Nanobody variants against a ketosteroid isomerase-related protein

This site asks a binder to cover a patch of aromatic and methionine side chains while also accommodating the acidic, basic and amide groups around it. The target is a ketosteroid isomerase-related protein from Hyphomicrobiales, and the binder is a nanobody. All structures and outcomes here come from comparing computed models, not from measurement.

Target sequence: MQARDTAEVIRRFNQALEEHNPAIFEDLVAPDCVMESIQPAPNGTRYEGYDVNLTFWQAMAADRVNLFEVEDIFVMGDRANIRWRFHFGDDGSVRGVSLIRVRDGRIVEALAYAKIPGQSAPLPK

Starting nanobody: DVQLVESGGGLVQAGGSLRLSCAASGFTLGDYYSYWGRQAPGKGREWVSGIARGDDNTYYASSVKGRFTISRDNAKNTLYLQMNNLKPEDTALYYCATVRLDFRLFTIMPPYWGQGTQVTVSS

In silico complex, binder last:
Amino acid sequence: MQARDTAEVIRRFNQALEEHNPAIFEDLVAPDCVMESIQPAPNGTRYEGYDVNLTFWQAMAADRVNLFEVEDIFVMGDRANIRWRFHFGDDGSVRGVSLIRVRDGRIVEALAYAKIPGQSAPLPK
Amino acid sequence: DVQLVESGGGLVQAGGSLRLSCAASGFTLGDYYSYWGRQAPGKGREWVSGIARGDDNTYYASSVKGRFTISRDNAKNTLYLQMNNLKPEDTALYYCATVRLDFRLFTIMPPYWGQGTQVTVSS
């Protein structure tokens, strides 16, 4: 039953971002939630606690200039991987993955990794 | 310097109304996601209502939806919270905050926030 509960948490997480509805996060973030963002190398930035994690996800959800796109979801037990593409409002995108752990219907851990923003391949001579 | 200053709190009877204001200086409020939060004594902070940057899309906690209205006046650089049909459980210190999220680095800086304004709802 844990995988079904995890899948529902992930569905609601993605719903908040896709529908631009930050209210959904109120009861999805655990009090002891830890997030690691992508930058700076090598470890990203660690955010601990309910308030900073709620604030991060709500700002992400409320923003309509940049767009979050889910590419695939894999759930196993109390863990999930979300493969995503993030569209920047002016152009471009970056692809990444979020590694999520859930406990008692709430996200307790979210670790983000992304493909390094690239440069165009060199042109042939 | 960056500053957010809340006002409009006070003592009100249940069923009453208050309008809170949050005046911003040192930055343009409409460039950021902003929100009202509240903290009751002995409790953690609770998100109440938010407003998207750049447009008028607004969002509400389930506990206040239909009773509270957030708005922003870009000309006055001020955020508002109209609170109607107030209940004793709405008693809290209300604060506004502005989220500084870098969407390219996926990092958040400490928010700009104010000191808060007290709202006390008597039964």

Residues are numbered sequentially along each chain, without an antibody numbering scheme. Each round mutates the parent sequence, meaning the best nanobody so far. CDR1, CDR2 and CDR3 are its binding loops.

Round 1. Problem: Is the variant with Tyr33 to Ile and Leu101 to Tyr an improvement over the parent sequence? Solution: No, it is a large predicted step backward. Tyr33 in CDR1 originally rests on the target helix at Gln58, Ala59 and Ala62, and Leu101 in CDR3 meets target Phe56, Ala59 and Met60. The variant cannot be placed reliably, so its contacts are unknown.

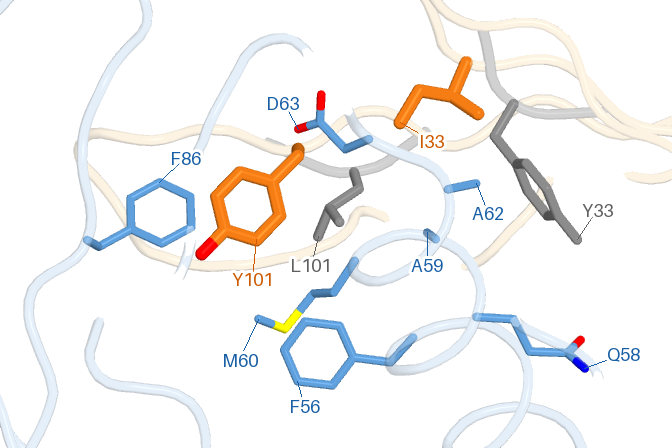
Tyr33 to Ile and Leu101 to Tyr, with old side chains gray, new ones orange, and target residues including Phe56, Gln58 and Ala59 blue. In every panel, a dashed line is a polar contact in that particular model; the discussion ignores those that don't recur across predictions.

Round 2. Problem: Would Tyr33 to Arg and Tyr35 to Ile tighten or loosen the grip on the target? Solution: Loosen it greatly, the prediction says. CDR1 gives up two rings, one lying against the target helix and one grazing target Thr55. Lost packing is a plausible cause, but no dependable binding arrangement emerges to confirm it.

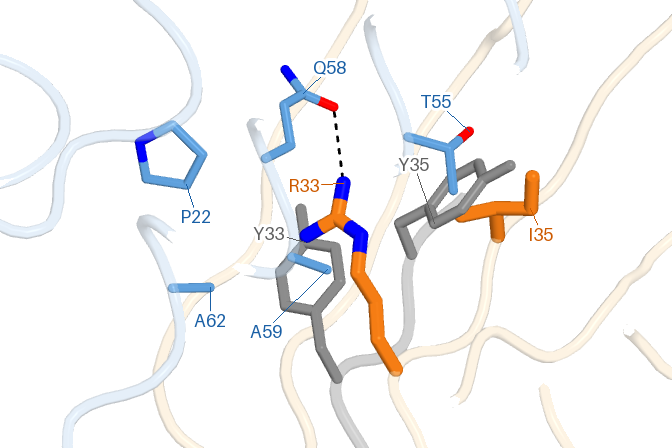
Tyr33 to Arg and Tyr35 to Ile beside target Thr55, Gln58, Ala59 and Ala62.

Round 3. Problem: Do Asn57 to Gln and Phe103 to Thr make the nanobody bind better? Solution: No, predicted binding stays about the same, and neither is kept. Gln57 in CDR2 lies against target Arg64, as Asn did. In CDR3, the small Thr103 only brushes target Met60, Asp63, Asn66 and Phe86, which Phe covered. Two gains may compensate: binder Asp55 forms a salt bridge with target Arg64, and binder Phe106 reaches target Phe88.

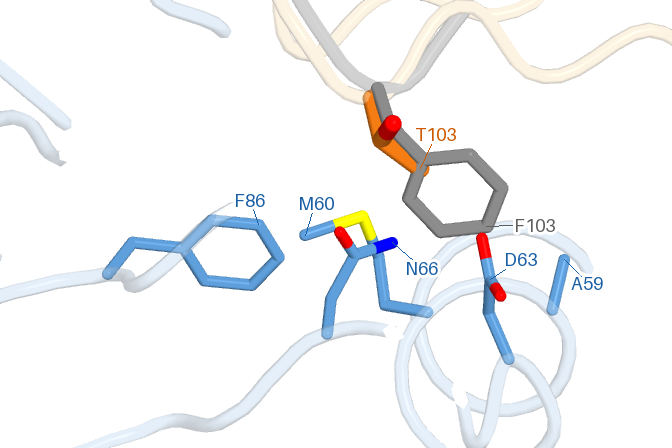
Phe103 to Thr near target Met60, Asp63, Asn66 and Phe86.

Round 4. Problem: What is the predicted binding consequence of Asp55 to Tyr and Leu101 to Trp? Solution: Decline. The drop is large. Position 55 in CDR2 loses its faint contact with target Arg64. Trp101 exchanges target Ala59 for Phe86, while binder Phe106 loses target Met60, suggesting that the bulky indole disturbs nearby packing.

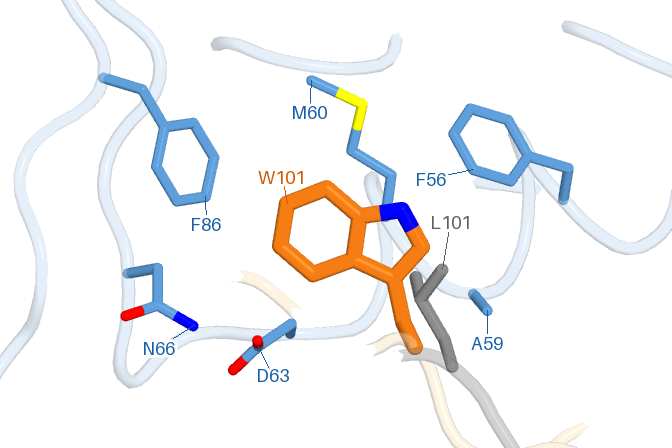
Leu101 to Trp among target Phe56, Ala59, Met60 and Phe86.

Round 5. Problem: Do Val99 to Leu and Arg104 to Tyr, both in CDR3, improve on the parent sequence? Solution: No, modelled binding is far worse. Leu99 retains the contacts with target Thr55 and Ala59. Tyr104 keeps target Phe88 and adds Pro117 and Leu123, but a neutral ring cannot preserve the salt bridge to target Asp90, which may explain part of the loss.

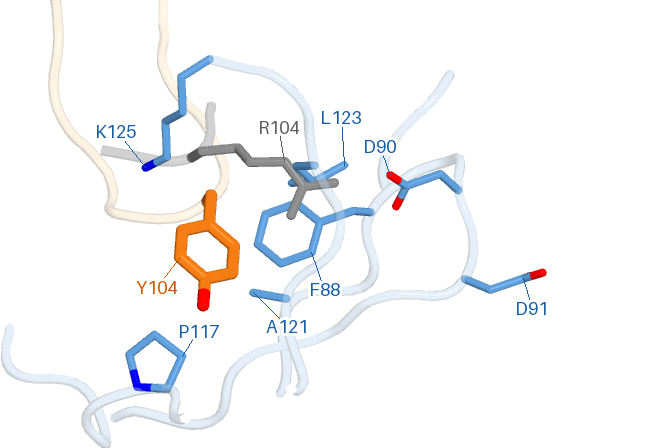
Arg104 to Tyr with target Phe88, Asp90, Pro117 and Leu123.

Round 6. Problem: Would Val99 to Asp and Leu101 to Met tighten or loosen the grip? Solution: Loosen it sharply, by prediction. Met101 keeps leucine's partners, but Asp99 loses target Thr55, the nanobody shifts, and its Leu105 leaves target Gln39. Putting a carboxylate where a nonpolar side chain sat against the helix is probably costly.

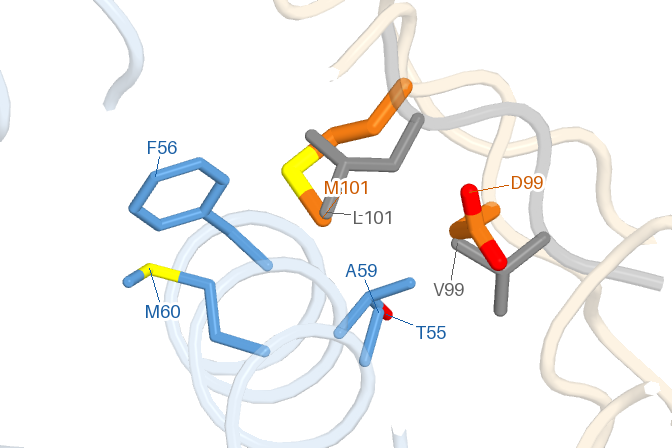
Val99 to Asp and Leu101 to Met beside target Thr55, Phe56, Ala59 and Met60.

Round 7. Problem: Do Val99 to Leu and Ile108 to Leu make binding better? Solution: No, it is predicted to be worse. Leu99 again keeps valine's partners. Leu108 in CDR3 retains the backbone hydrogen bond to target Tyr47 and the packing against Tyr47 and Phe56, but loses Thr55. Both changes preserve hydrophobicity, so shape seems to matter at one or both positions.

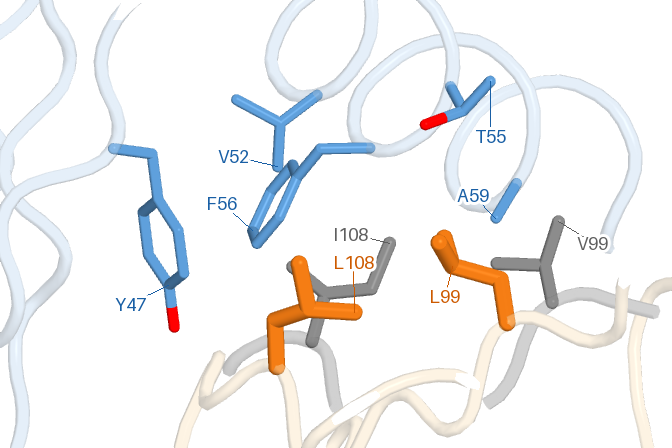
Val99 to Leu and Ile108 to Leu near target Tyr47, Thr55, Phe56 and Ala59.

Round 8. Problem: What verdict describes the expected effect of Tyr33 to Phe and Phe103 to Tyr on binding? Solution: Decline. It is a steep one. A hydroxyl leaves the ring beside target Gln58, and another joins the ring beside target Asp63. With no trustworthy placement of the variant, contacts cannot explain the result.

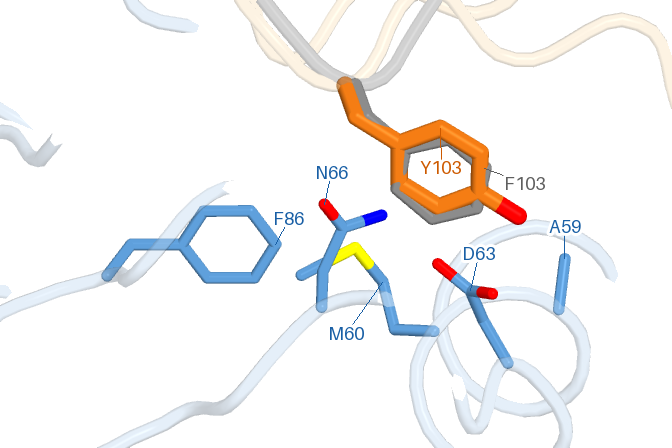
Phe103 to Tyr with target Met60, Asp63, Asn66 and Phe86.

Round 9. Problem: Is the variant with Phe103 to Trp and Leu105 to His an improvement? Solution: No, it is predicted to be on par, so the parent sequence stays. Trp103 keeps phenylalanine's partners and adds a hydrogen bond to target Asp63, while His105 in CDR3 still meets target Gln39. Binder Leu101 loses target Met60, perhaps offsetting the new bond.

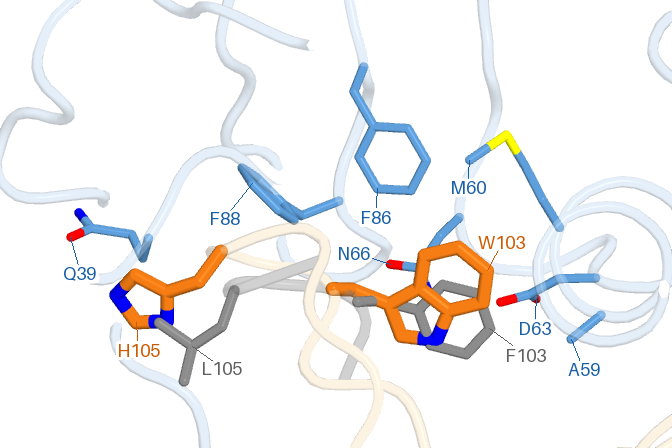
Phe103 to Trp and Leu105 to His near target Gln39, Met60, Asp63 and Phe86.

Round 10. Problem: Would Leu101 to Trp and Arg104 to Met tighten or loosen the grip? Solution: Loosen it considerably, in the model. Met104 loses both target Phe88 and the salt bridge to Asp90. Trp101 adds target Phe86, but binder Phe103 and Phe106 both lose target Met60. Crowding and the missing charge may each contribute.

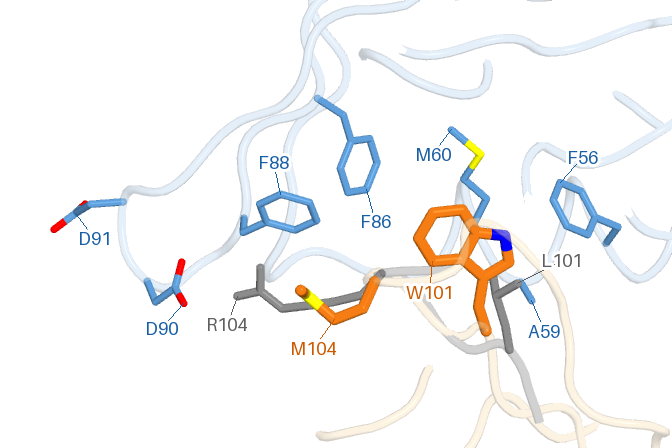
Leu101 to Trp and Arg104 to Met with target Met60, Phe86, Phe88 and Asp90.

Round 11. Problem: Do Ala52 to Ser and Phe103 to Tyr make the nanobody bind better? Solution: Yes, predicted binding goes up, and both mutations enter the parent sequence. Ser52 in CDR2 only skims target Ala62, as Ala did. Tyr103 gives up target Asn66 and Phe86, keeps Met60 and Asp63, and packs against Ala59 while hydrogen bonding to its backbone. That bond may help, though neither mutation is tested alone. Since Tyr103 is tolerated here, Tyr33 to Phe becomes the likelier problem in round 8.

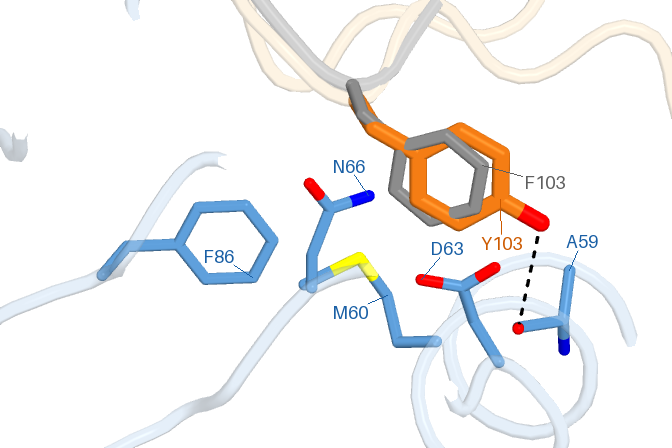
Phe103 to Tyr beside target Ala59, Met60 and Asp63.

Round 12. Problem: What do Leu105 to Gly and Ile108 to Pro mean for predicted binding? Solution: Decline. Pro108 keeps target Tyr47 and Phe56 and adds Met35, but Gly105 makes only glancing contact with target Ile38 and Gln39, and binder Thr107 also loses Gln39. Flexible glycine and rigid proline may alter the loop's preferred shape as well.

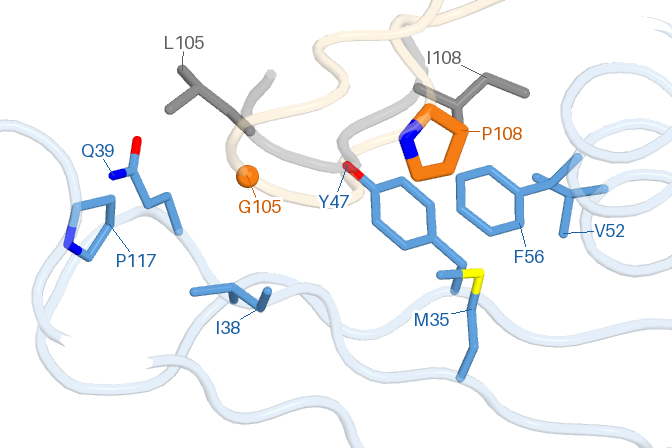
Leu105 to Gly and Ile108 to Pro near target Met35, Gln39, Tyr47 and Phe56.

Round 13. Problem: Are Leu105 to Ala and Thr107 to Gln an improvement over the parent sequence? Solution: Yes, a predicted improvement, and both are carried forward. Both CDR3 positions still lie against target Gln39. Ala105 now makes backbone-to-backbone hydrogen bonds with target Ile38 and Gln39, and Gln107 bonds to target Thr45 and the Gln39 backbone. A smaller residue at 105 may let the backbones meet, while the longer amide at 107 reaches more polar partners.

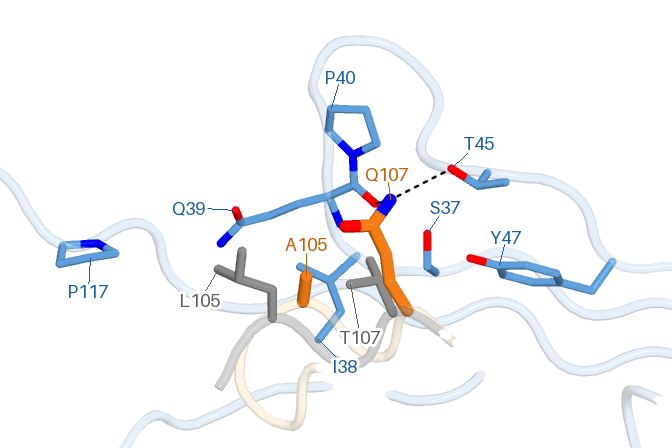
Leu105 to Ala and Thr107 to Gln with target Ile38, Gln39 and Thr45.

Round 14. Problem: Would Tyr103 to Asn and Gln107 to His tighten or loosen the grip? Solution: They are expected to loosen it greatly. In the current parent sequence, Tyr103 covers target Met60, Asp63, Asn66 and Phe86. Asn103 packs only against Phe86, with a hydrogen bond to Asn66. His107 bonds to target Thr45 and Tyr47 but loses Gln39. The new bonds apparently do not repay these losses.

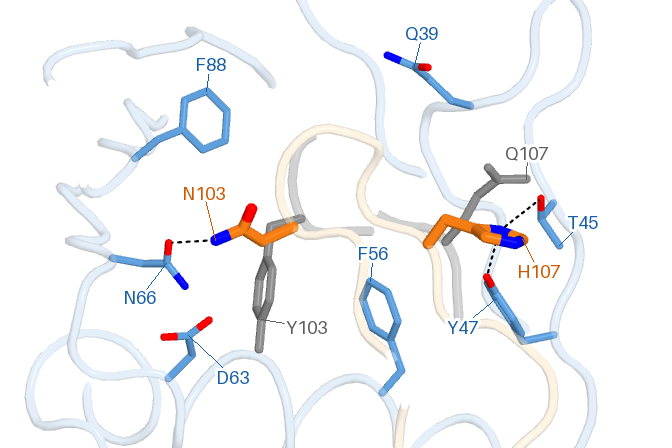
Tyr103 to Asn and Gln107 to His near target Gln39, Thr45, Tyr47 and Asn66.

Round 15. Problem: Do Ser52 to Val and Asn57 to Asp make binding better? Solution: No, computed binding is far worse. Locally both look useful: Val52 makes fuller contact with target Ala62, and Asp57 turns packing against target Arg64 into a salt bridge. However, binder Trp47, Arg53 and Tyr59 lose target Pro22, Val65 and Ala62, respectively. Binder Tyr33 gains contacts too, so this rearrangement is at best a partial explanation.

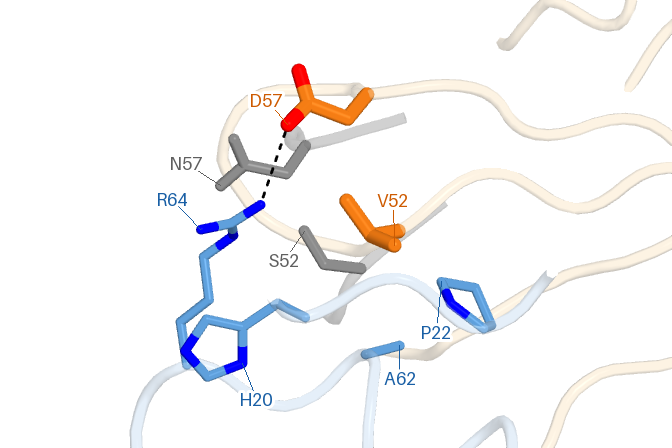
Ser52 to Val and Asn57 to Asp beside target Pro22, Ala62 and Arg64.

Round 16. Problem: What verdict describes the predicted binding consequence of Tyr103 to Phe and Pro110 to Asp? Solution: Improvement. Both are kept. Phe103 retains tyrosine's partners and adds target Phe88, while binder Arg104 moves its salt bridge from target Asp91 to Asp90. Position 110 in CDR3 has no stable target contact before or after, so any effect is probably indirect, and neither mutation can take sole credit.

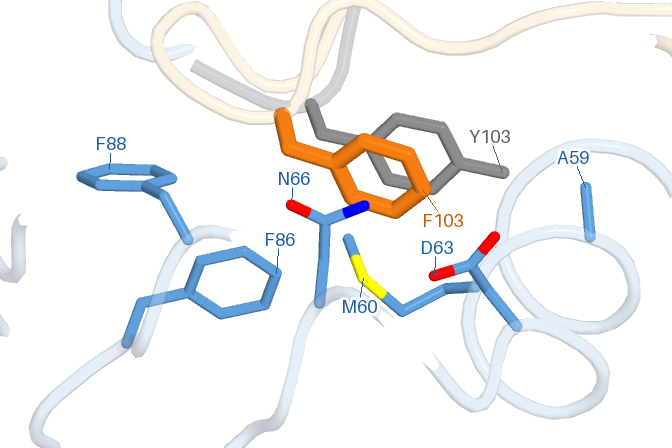
Tyr103 to Phe among target Met60, Asp63, Phe86 and Phe88.

The round 16 variant is the best overall, with a confidently modelled interface and far better predicted binding than the start. Its net mutations are Ala52 to Ser, Leu105 to Ala, Thr107 to Gln and Pro110 to Asp.

Final nanobody: DVQLVESGGGLVQAGGSLRLSCAASGFTLGDYYSYWGRQAPGKGREWVSGISRGDDNTYYASSVKGRFTISRDNAKNTLYLQMNNLKPEDTALYYCATVRLDFRAFQIMDPYWGQGTQVTVSS

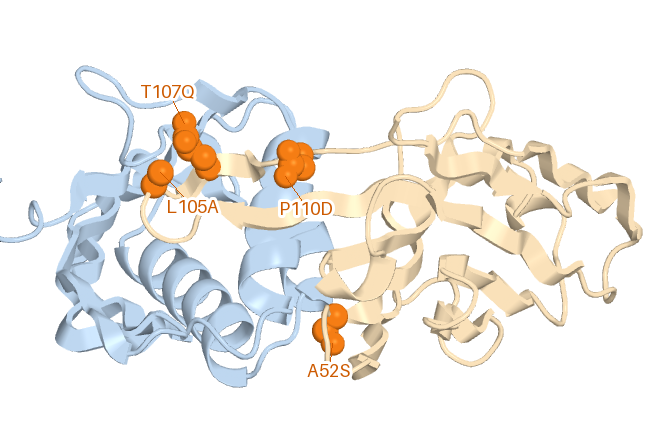
The whole final complex, with the target pale blue, the binder pale orange, and side chains that differ from the start as orange spheres.

The predictions favor a hydrophobic CDR3 surface, with Leu101, Phe103, Phe106 and Ile108 together covering target Tyr47, Phe56, Met60, Trp84 and Phe86. Position 103 is fairly tolerant: Phe and Tyr appear in improved variants, and Trp and Thr in unchanged ones. Around this core, they favor Ala105 and Gln107 hydrogen bonding to the target loop around Gln39, a positive Arg104 near target Asp90, and Tyr33 against the target helix. Binder Arg45 and Arg53 pair with target Asp51 and Asp63, and binder Trp47 and Tyr59 add aromatic packing, although these four, like Phe106, are never varied.

The predictions disfavor variants that replace Tyr33 or Leu101, remove the charge at 104, put Leu or Asp at 99, or put Leu or Pro at 108. They also disfavor Asn103 with His107, and Val52 with Asp57. Because the mutations come in pairs, each single-position preference remains an inference.